The surface this binder covers on Gp41, a Naesvirus protein, is mostly β-strand. One stretch, G42 to L48, offers exposed backbone as well as the side chains of W43, Y44, T45 and L48. Beside it lie the charged E34 and R36, then a greasy patch of F4, C26, A28 and L33. The loop residues R41, Q49, E51 and K54 sit at the edges.

Target sequence: MSRFRTVEVAMKGSQRTDGQKCYAVCFAGNEPLEVRVKQPRGWYTLWLQGEPFKNRIAMDAIKAARAA

The binder is an antibody Fv. HC marks its heavy chain and LC its light chain; residues without either tag belong to the target. Numbering runs sequentially along each chain.

Starting design, the first reference: VH: QVQLQQPGAELVMPGASVKLSCKASGYTFTDYYMHWVKQRPGEGLEWIGEIYPGDGKTNDNQKFKGKATLTVDKSSSTAYMQLSSLTSEDSAVYYCARNRDGGTKYLNLAYWGQGTSVTVSS VL: DIQMTQSPSSLSASLGGKVTITCKASQDIKYRLAWYQHKPGKGPRLLIHYAALLQPGIPSRFSGSGSGRDYSFSISNLEPVDIATYYCLQYRSDRTFGAGTKLELK

The predicted pose of the binder on its target:
Amino acid sequence: MSRFRTVEVAMKGSQRTDGQKCYAVCFAGNEPLEVRVKQPRGWYTLWLQGEPFKNRIAMDAIKAARAA
Amino acid sequence: QVQLQQPGAELVMPGASVKLSCKASGYTFTDYYMHWVKQRPGEGLEWIGEIYPGDGKTNDNQKFKGKATLTVDKSSSTAYMQLSSLTSEDSAVYYCARNRDGGTKYLNLAYWGQGTSVTVSS
Amino acid sequence: DIQMTQSPSSLSASLGGKVTITCKASQDIKYRLAWYQHKPGKGPRLLIHYAALLQPGIPSRFSGSGSGRDYSFSISNLEPVDIATYYCLQYRSDRTFGAGTKLELK
Repeated sequence: MSRFRTVEVAMKGSQRTDGQKCYAVCFAGNEPLEVRVKQPRGWYTLWLQGEPFKNRIAMDAIKAARAA
Repeated sequence: QVQLQQPGAELVMPGASVKLSCKASGYTFTDYYMHWVKQRPGEGLEWIGEIYPGDGKTNDNQKFKGKATLTVDKSSSTAYMQLSSLTSEDSAVYYCARNRDGGTKYLNLAYWGQGTSVTVSS
Repeated sequence: DIQMTQSPSSLSASLGGKVTITCKASQDIKYRLAWYQHKPGKGPRLLIHYAALLQPGIPSRFSGSGSGRDYSFSISNLEPVDIATYYCLQYRSDRTFGAGTKLELK
């Protein structure tokens, strides 16, 4: 089995009026590697390991993915 | 669907310049880094550089400074690479390729054109 | 800049067999490694990203692993369609391809 996995979670986006968005969190074991969000026109990377967090959404997505 | 369309072939004279095109469709052109990659006959793949169509800023492999110039036309969703002062060393297949995701430059090249074969005639 | 050393340069293997290709980076690339299949006349095809994550639609007989500077790629249950050249790509800092591995079937 691969020790790498992707967990998809549904959460509200960064704006108060956002509905549910699909976030994908990729792990190596317990270590988060990336957080992505699916937008209507394609995927966007919100955070990569080794980069500072730009807002709380990526941190919240990691937390939600760990709880799943 | 993401598509990157490139002309199949270009025949050019030594010392001249050529402007290769890569027409993008199926996504928001301005949000994703575009890359160019060179492959000479019988050789491997070599990264030339990248451009962010949203602001036109480039990051080029030092080896290709003065040889390759990357530009975009946002209105036609087309990326360009101009190769200058052509020699036989520039005879190669040139690919355009798009970053996997928008919003960052630190990603792999997930979508590729079919390549343009450039032949510099002697 | 980051150098990539890919081994071997060529392989010959039997149908149904397994092959393993390695790439070693000159510095820690923190899983930012992709594997590509390249056939003549076509653009390269992304198989694996982040060292081990298969792209959608890629058969599970392709696999990747590794960490730090050392990464591996394997194809099991080899098929004639797997005849191609395979490349690793580091994308931690700029982009550097390995030199490639040509795969032939016996």

Its CDR-H1 and CDR-H3 meet the 42–48 strand, E34 and R36, while the light chain covers the greasy patch and reaches Q49. Every structure and every binding effect below is computed from models; none is measured.

## HC Y106L + LC S93G

Problem: The first candidate makes two substitutions. HC Y106, in CDR-H3, only grazes L48, and LC S93, in CDR-L3, has no lasting contact with the target. Does changing two such quiet positions matter?

Solution: The pair is predicted to weaken binding greatly, so the reference stays. The model finds no placement it trusts, so new contacts cannot be read. Losing the aromatic ring at HC 106 may contribute, but the two effects are not separated.

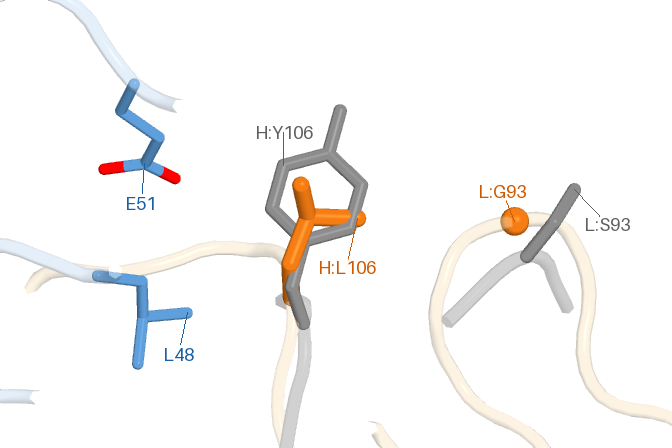
HC Y106L and LC S93G near target L48 and E51, with old side chains gray, new ones orange and target residues blue. The close-ups each come from a single predicted structure, whose polar contacts are dashed; the text goes by what most predictions agree on, which may be fewer bonds.

## HC L107I + LC A52H

Problem: HC L107, in CDR-H3, lightly touches T45 and L48. LC A52, in CDR-L2, rests against F4. What happens when the first becomes isoleucine and the second histidine?

Solution: This candidate is predicted to weaken binding, and the reference is kept. Again the modelled placement is too uncertain to give contacts. Histidine is larger and more polar than alanine, which may suit the space beside F4 poorly, though isoleucine could share the blame.

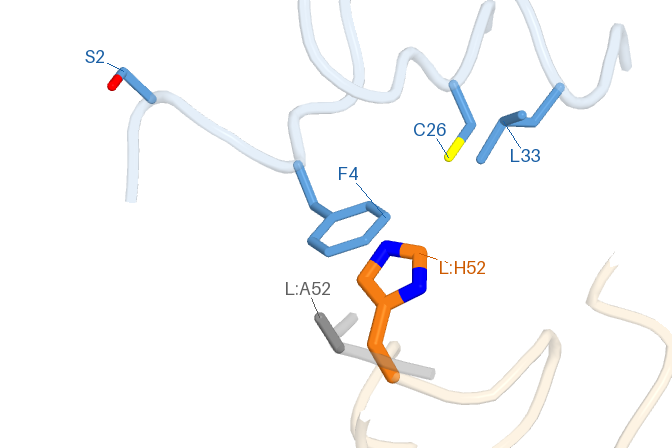
LC A52H near target S2, F4, C26 and L33.

## HC Y32K + HC L107V

Problem: HC Y32, in CDR-H1, hydrogen-bonds to the backbone of W43 and lies against Y44. HC L107 lightly touches T45 and L48. Can lysine and valine replace them?

Solution: Binding is predicted to weaken greatly, and neither substitution is carried forward. No dependable pose emerges. Lysine has no aromatic ring to set against Y44, a likely part of the loss, but valine changes at the same time.

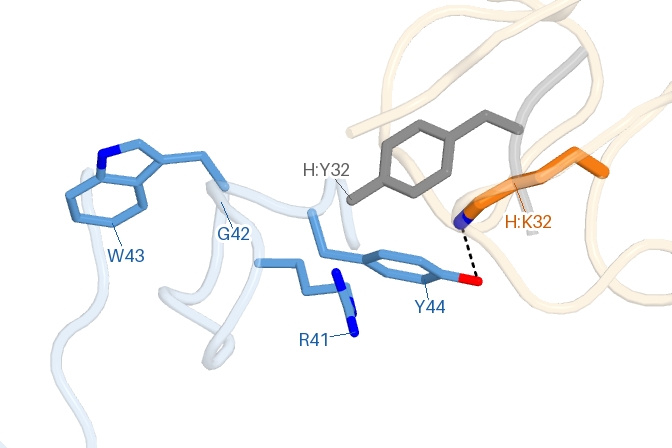
HC Y32K near target R41, G42, W43 and Y44.

## HC G103R + HC T104K

Problem: Two neighbours at the tip of CDR-H3 change together. HC G103 slightly touches Y44 and T45, while HC T104 rests against T45. Does adding two positive charges here help?

Solution: The candidate is predicted to strengthen binding and becomes the reference, with both substitutions. HC R103 now lies against Y44. HC K104 keeps T45 and forms a salt bridge with E51, though it also sits near the like-charged K54. The new charge pairing is a plausible reason, but this trial cannot divide the gain between the two.

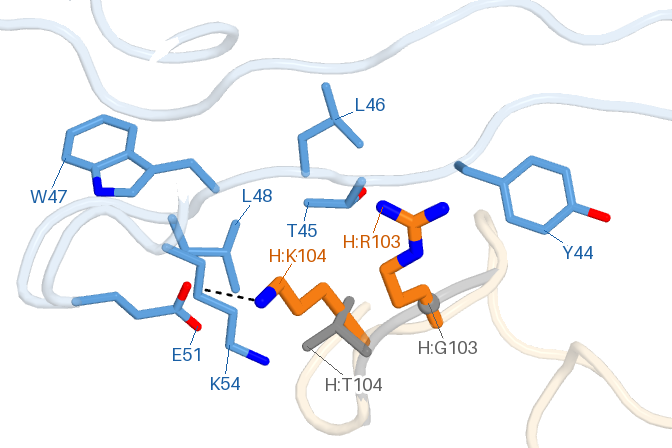
HC G103R and T104K near target Y44, T45, L46, W47, L48, E51 and K54.

## HC Y106L

Problem: HC Y106L returns, now alone and on the new reference. The tyrosine still makes only slight contact with L48. Is leucine tolerated without a partner?

Solution: No: by itself it is predicted to weaken binding, and the reference is unchanged. Leucine touches L48 as lightly as tyrosine did. Elsewhere, HC K104 is no longer close to K54, and LC Y31 loses its contact with L33. The direct contacts do not explain the result; any cause is probably indirect.

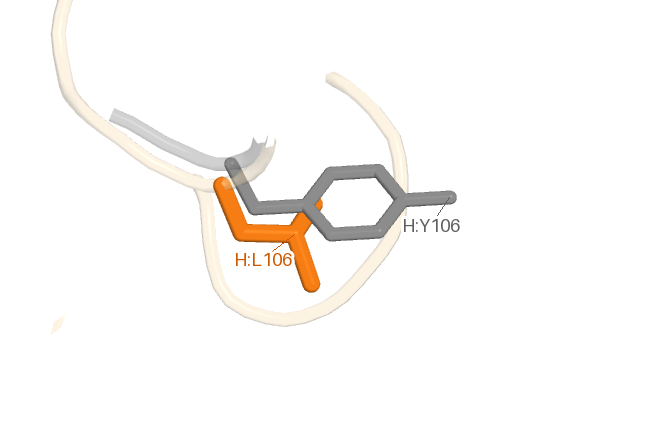
HC Y106L, with no target residue close enough to be drawn.

## HC G26Y + HC Y32N

Problem: Both substitutions fall in CDR-H1. HC G26 slightly touches R41; HC Y32 hydrogen-bonds to the W43 backbone and lies against Y44. Can the aromatic ring move from 32 to 26?

Solution: The exchange is predicted to weaken binding greatly, and the reference stands. Neither new side chain holds a lasting contact with the target. Asparagine, like the lysine tried earlier, cannot supply an aromatic face for Y44, which may explain part of the loss.

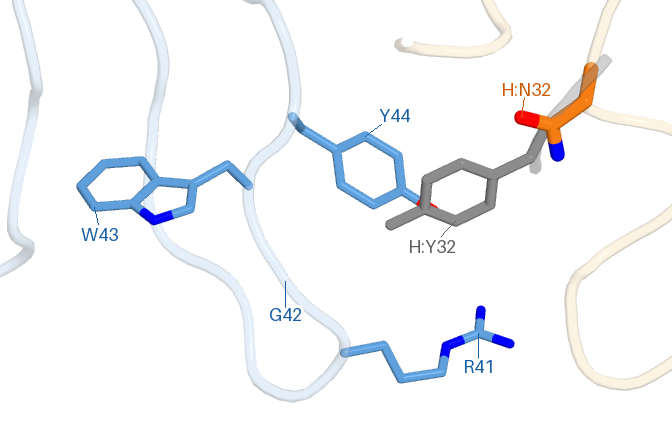
HC Y32N near target R41, G42, W43 and Y44.

## HC D101V + LC Y31T

Problem: HC D101, in CDR-H3, forms a salt bridge with R36, hydrogen-bonds to T45 and lies against W43, Y44 and T45. LC Y31, in CDR-L1, covers F4, A28 and L33. What if valine and threonine take over?

Solution: A large weakening of binding is predicted, and the reference is retained. The model offers no reliable pose. Valine carries no charge to pair with R36, and threonine covers less greasy surface than tyrosine; either loss could matter.

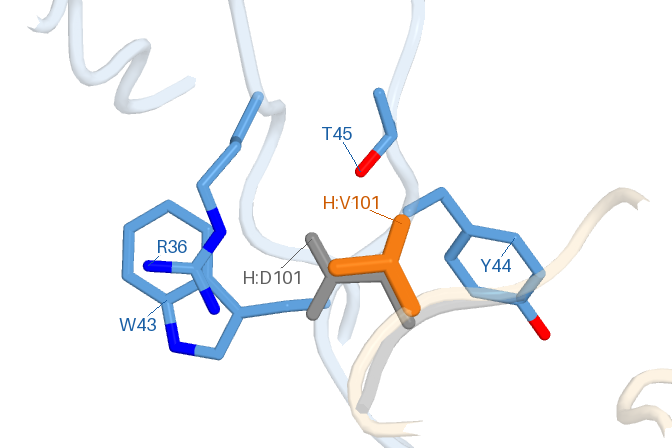
HC D101V, laid onto the earlier design's pose, near target R36, W43, Y44 and T45.

## HC R100D

Problem: HC R100, in CDR-H3, forms a salt bridge with E34, hydrogen-bonds to T45 and lies against R36 despite their like charges. What does reversing its charge do?

Solution: This single substitution is predicted to weaken binding greatly, so arginine stays in the reference. No trustworthy contacts can be listed for HC D100. The likely reason is charge: aspartate cannot form the salt bridge with the negative E34.

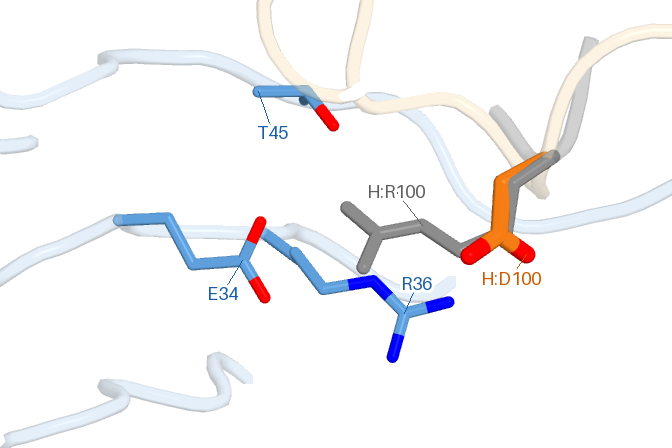
HC R100D, laid onto the earlier design's pose, near target E34, R36 and T45.

## HC G102N

Problem: HC G102, in CDR-H3, has no side chain, and its backbone hydrogen-bonds to the backbone of W43. Is there room for asparagine?

Solution: Binding is predicted to weaken greatly, and the reference keeps its glycine. HC N102 lies against Y44 but the backbone bond to W43 is gone. HC D31 loses Y44, HC Y27 loses its backbone hydrogen bond to R41, and HC D101 comes near the like-charged E34. The added side chain probably disturbs this close backbone pairing.

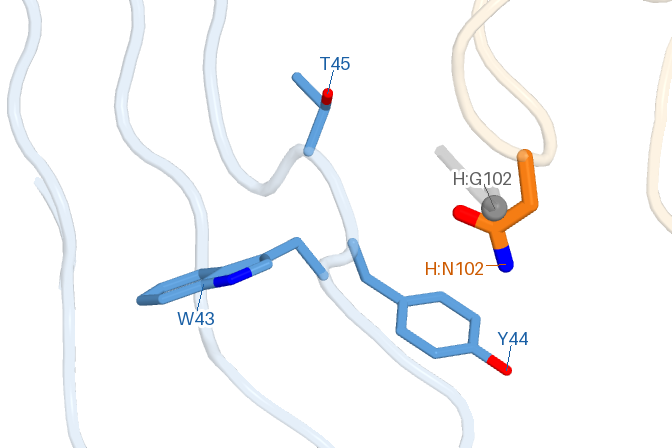
HC G102N near target W43, Y44 and T45.

## HC R100I

Problem: HC R100 is substituted again, this time by a neutral, greasy residue. The arginine's contacts are as before: E34, R36 and T45. Can isoleucine do without the charge?

Solution: It is predicted to weaken binding greatly, and the reference does not change. The pose is again unreliable. Isoleucine and aspartate differ widely, yet both lack the positive charge that meets E34, which fits both results.

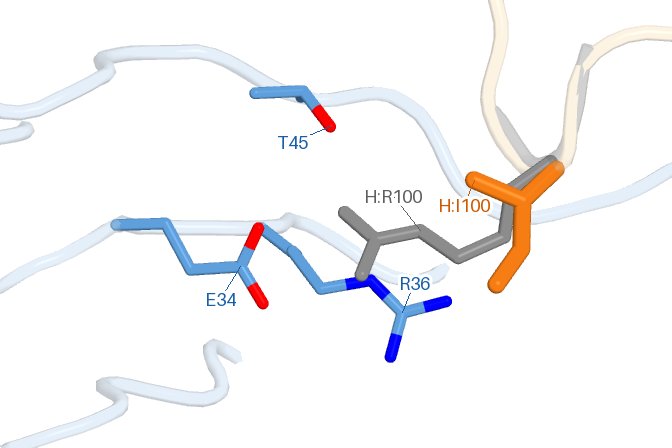
HC R100I, laid onto the earlier design's pose, near target E34, R36 and T45.

## HC K104L + LC L53W

Problem: HC K104 touches T45, forms a salt bridge with E51 and sits near K54. LC L53, in CDR-L2, lies against F4 and C26. Does a greasier pair serve better?

Solution: The model predicts much weaker binding, and both original residues remain in the reference. New contacts cannot be read with confidence. Leucine cannot pair with the negative E51, a probable contributor, but the bulkier tryptophan may also be at fault.

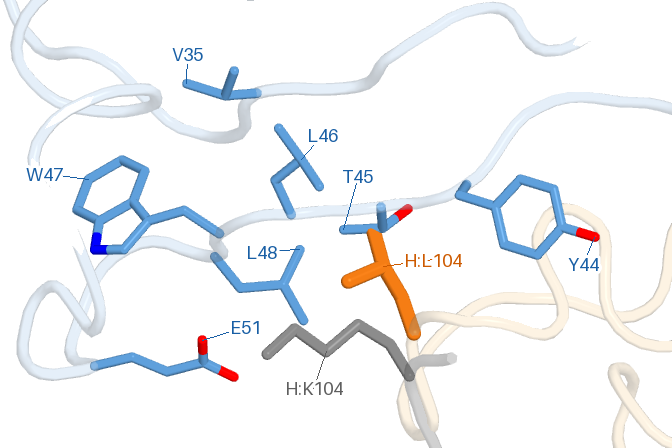
HC K104L, laid onto the earlier design's pose, near target V35, Y44, T45, L46, W47, L48 and E51.

## HC L107H

Problem: In the current reference, HC L107 rests against L48. What follows if histidine, which is more polar, stands there alone?

Solution: Binding is predicted to weaken greatly, and leucine is kept. No dependable pose is found. With no second substitution to share the effect, the loss belongs to this position, and a polar ring beside greasy L48 is a likely cause.

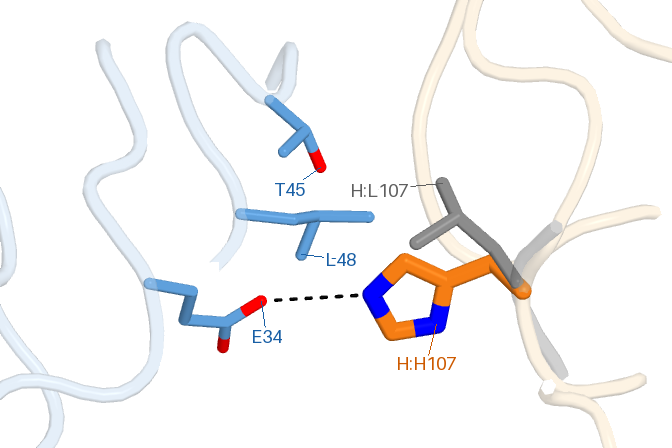
HC L107H near target E34, T45 and L48.

## HC T28W + HC D31Y

Problem: Two CDR-H1 residues become aromatic. HC T28 hydrogen-bonds to R41, and HC D31 hydrogen-bonds to Y44 and lies against it. Do larger rings grip better?

Solution: They are predicted to weaken binding greatly; the reference remains. Both new rings lie against R41, and HC Y32 shifts too, bonding to the R41 backbone and losing W43 and Y44. The added bulk probably displaces the loop, at the cost of its contacts with Y44.

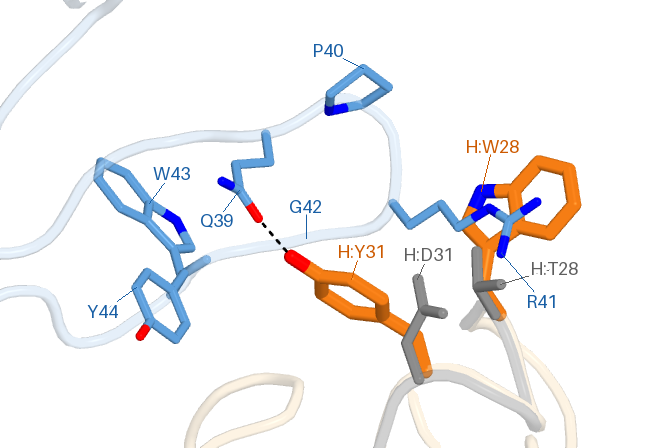
HC T28W and D31Y, with the old binder laid onto the new pose, near target Q39, P40, R41, G42, W43 and Y44.

## HC K105R

Problem: HC K105, in CDR-H3, has no lasting contact with the target. Does exchanging one positive residue for another make any difference?

Solution: It is predicted to strengthen binding, and HC R105 enters the reference. Arginine touches nothing steadily either. Next to it, however, HC K104 gains contact with L48 and is no longer close to K54. The benefit may therefore come through the neighbour, though the contacts give only a partial explanation.

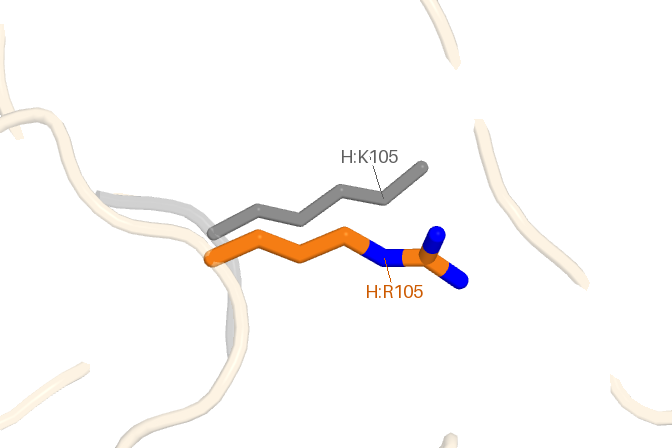
HC K105R, with no target residue close enough to be drawn.

## HC L107F + LC Y50E

Problem: HC L107 rests against L48. LC Y50, in CDR-L2, touches C26, L33 and E34 and hydrogen-bonds to E34. What do phenylalanine and glutamate do in their places?

Solution: Together they are predicted to weaken binding greatly, and neither is carried forward. The placement is uncertain. Glutamate brings a negative charge towards the negative E34, so repulsion is a reasonable suspect, while the effect of phenylalanine stays unresolved.

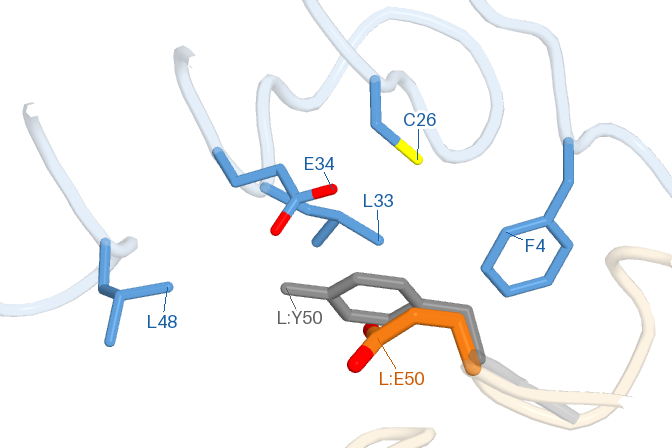
LC Y50E, laid onto the earlier design's pose, near target F4, C26, L33, E34 and L48.

## HC Y27P + LC Y50I

Problem: HC Y27, in CDR-H1, slightly touches R41. LC Y50 has the contacts just described. Can proline and isoleucine stand in?

Solution: The candidate is predicted to weaken binding, though less severely than many others, and the reference holds. LC I50 still touches L33 and E34 but loses C26 and the hydrogen bond to E34, which a greasy side chain cannot make. HC P27 contacts R41 as slightly as before. HC Y32 loses W43 and Y44, and HC G102 loses its backbone bond to T45, so either substitution may contribute.

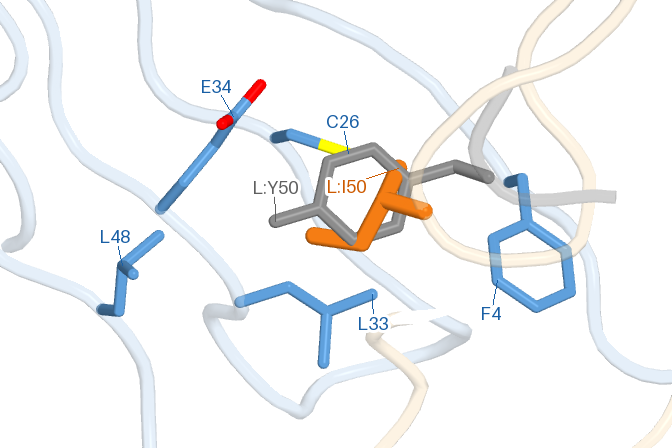
LC Y50I near target F4, C26, L33, E34 and L48.

## HC D31N

Problem: HC D31 hydrogen-bonds to Y44 and lies against it. Asparagine is similar in size but neutral. Is the charge needed?

Solution: Its loss is predicted to weaken binding greatly, so aspartate stays in the reference. Yet HC N31 makes the same contacts with Y44, and HC D101 even gains one with R36. The missing negative charge is the obvious difference, but the contacts do not show why it matters so much.

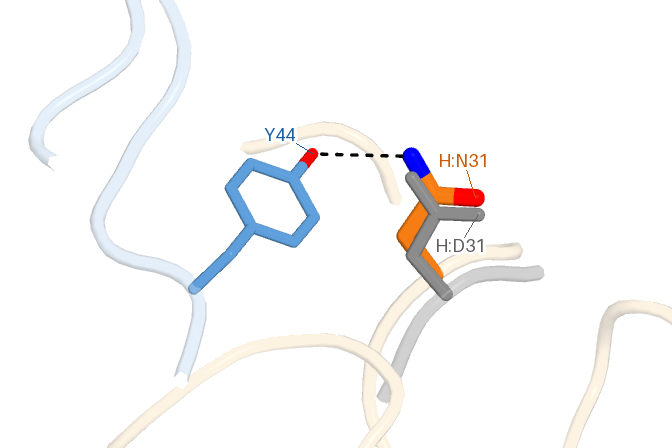
HC D31N near target Y44.

## HC R103G + LC S93G

Problem: HC R103 lies against Y44, and LC S93 has no lasting contact. One substitution restores the starting glycine; the other repeats an earlier change in new company. Is the arginine worth keeping?

Solution: The pair is predicted to strengthen binding and becomes the reference. HC G103 only lightly touches Y44 and T45, and LC G93 touches nothing steadily. Contacts do not explain the gain, nor can it be assigned to one substitution.

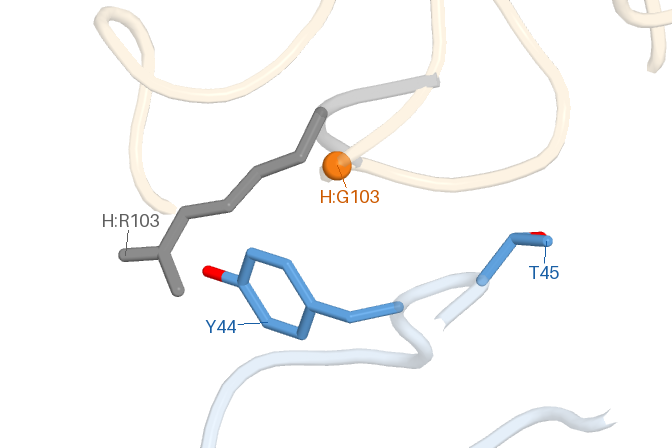
HC R103G near target Y44 and T45.

## The overall best

The last reference is the best design overall. It differs from the start by HC T104K, HC K105R and LC S93G, and is predicted to bind far more strongly.

Final design: VH: QVQLQQPGAELVMPGASVKLSCKASGYTFTDYYMHWVKQRPGEGLEWIGEIYPGDGKTNDNQKFKGKATLTVDKSSSTAYMQLSSLTSEDSAVYYCARNRDGGKRYLNLAYWGQGTSVTVSS VL: DIQMTQSPSSLSASLGGKVTITCKASQDIKYRLAWYQHKPGKGPRLLIHYAALLQPGIPSRFSGSGSGRDYSFSISNLEPVDIATYYCLQYRGDRTFGAGTKLELK

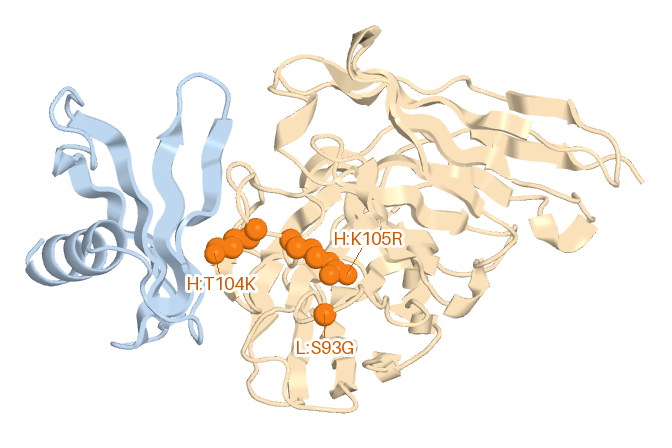
The whole final complex, with the target pale blue, the binder pale orange and the side chains that differ from the start shown as orange spheres.

## What this target wants from a binder

The predictions favor a CDR-H3 whose charges match the target's. HC 100 needs a positive side chain facing E34; neutral and negative replacements both fail there on their own. HC 101 appears to need a negative one for R36, though its only test came with a second change. A lysine at HC 104 suits E51 and can also reach L48. HC 105 favors arginine over lysine, for reasons the contacts only partly show.

Between these charges, HC 102 should stay glycine, leaving the backbone free to pair with the strand. Glycine also serves at HC 103, where arginine is dispensable. Leucine at HC 107 is the safest choice beside L48: histidine alone is predicted to be harmful, and isoleucine, valine and phenylalanine appear only in losing pairs. Tyrosine is preferred to leucine at HC 106.

In CDR-H1, aspartate at HC 31 matters more than its contacts reveal. An aromatic residue at HC 32 seems right for Y44, although both replacements were tested with partners. Extra bulk at HC 26 or HC 28 finds no support.

The light chain's lessons are less certain, because every change there came paired. Keeping tyrosine at LC 31 and LC 50, alanine at LC 52 and leucine at LC 53 fits the greasy patch, and a negative charge near E34 is best avoided. LC S93G appears in both a losing and a winning pair, so its own effect remains open.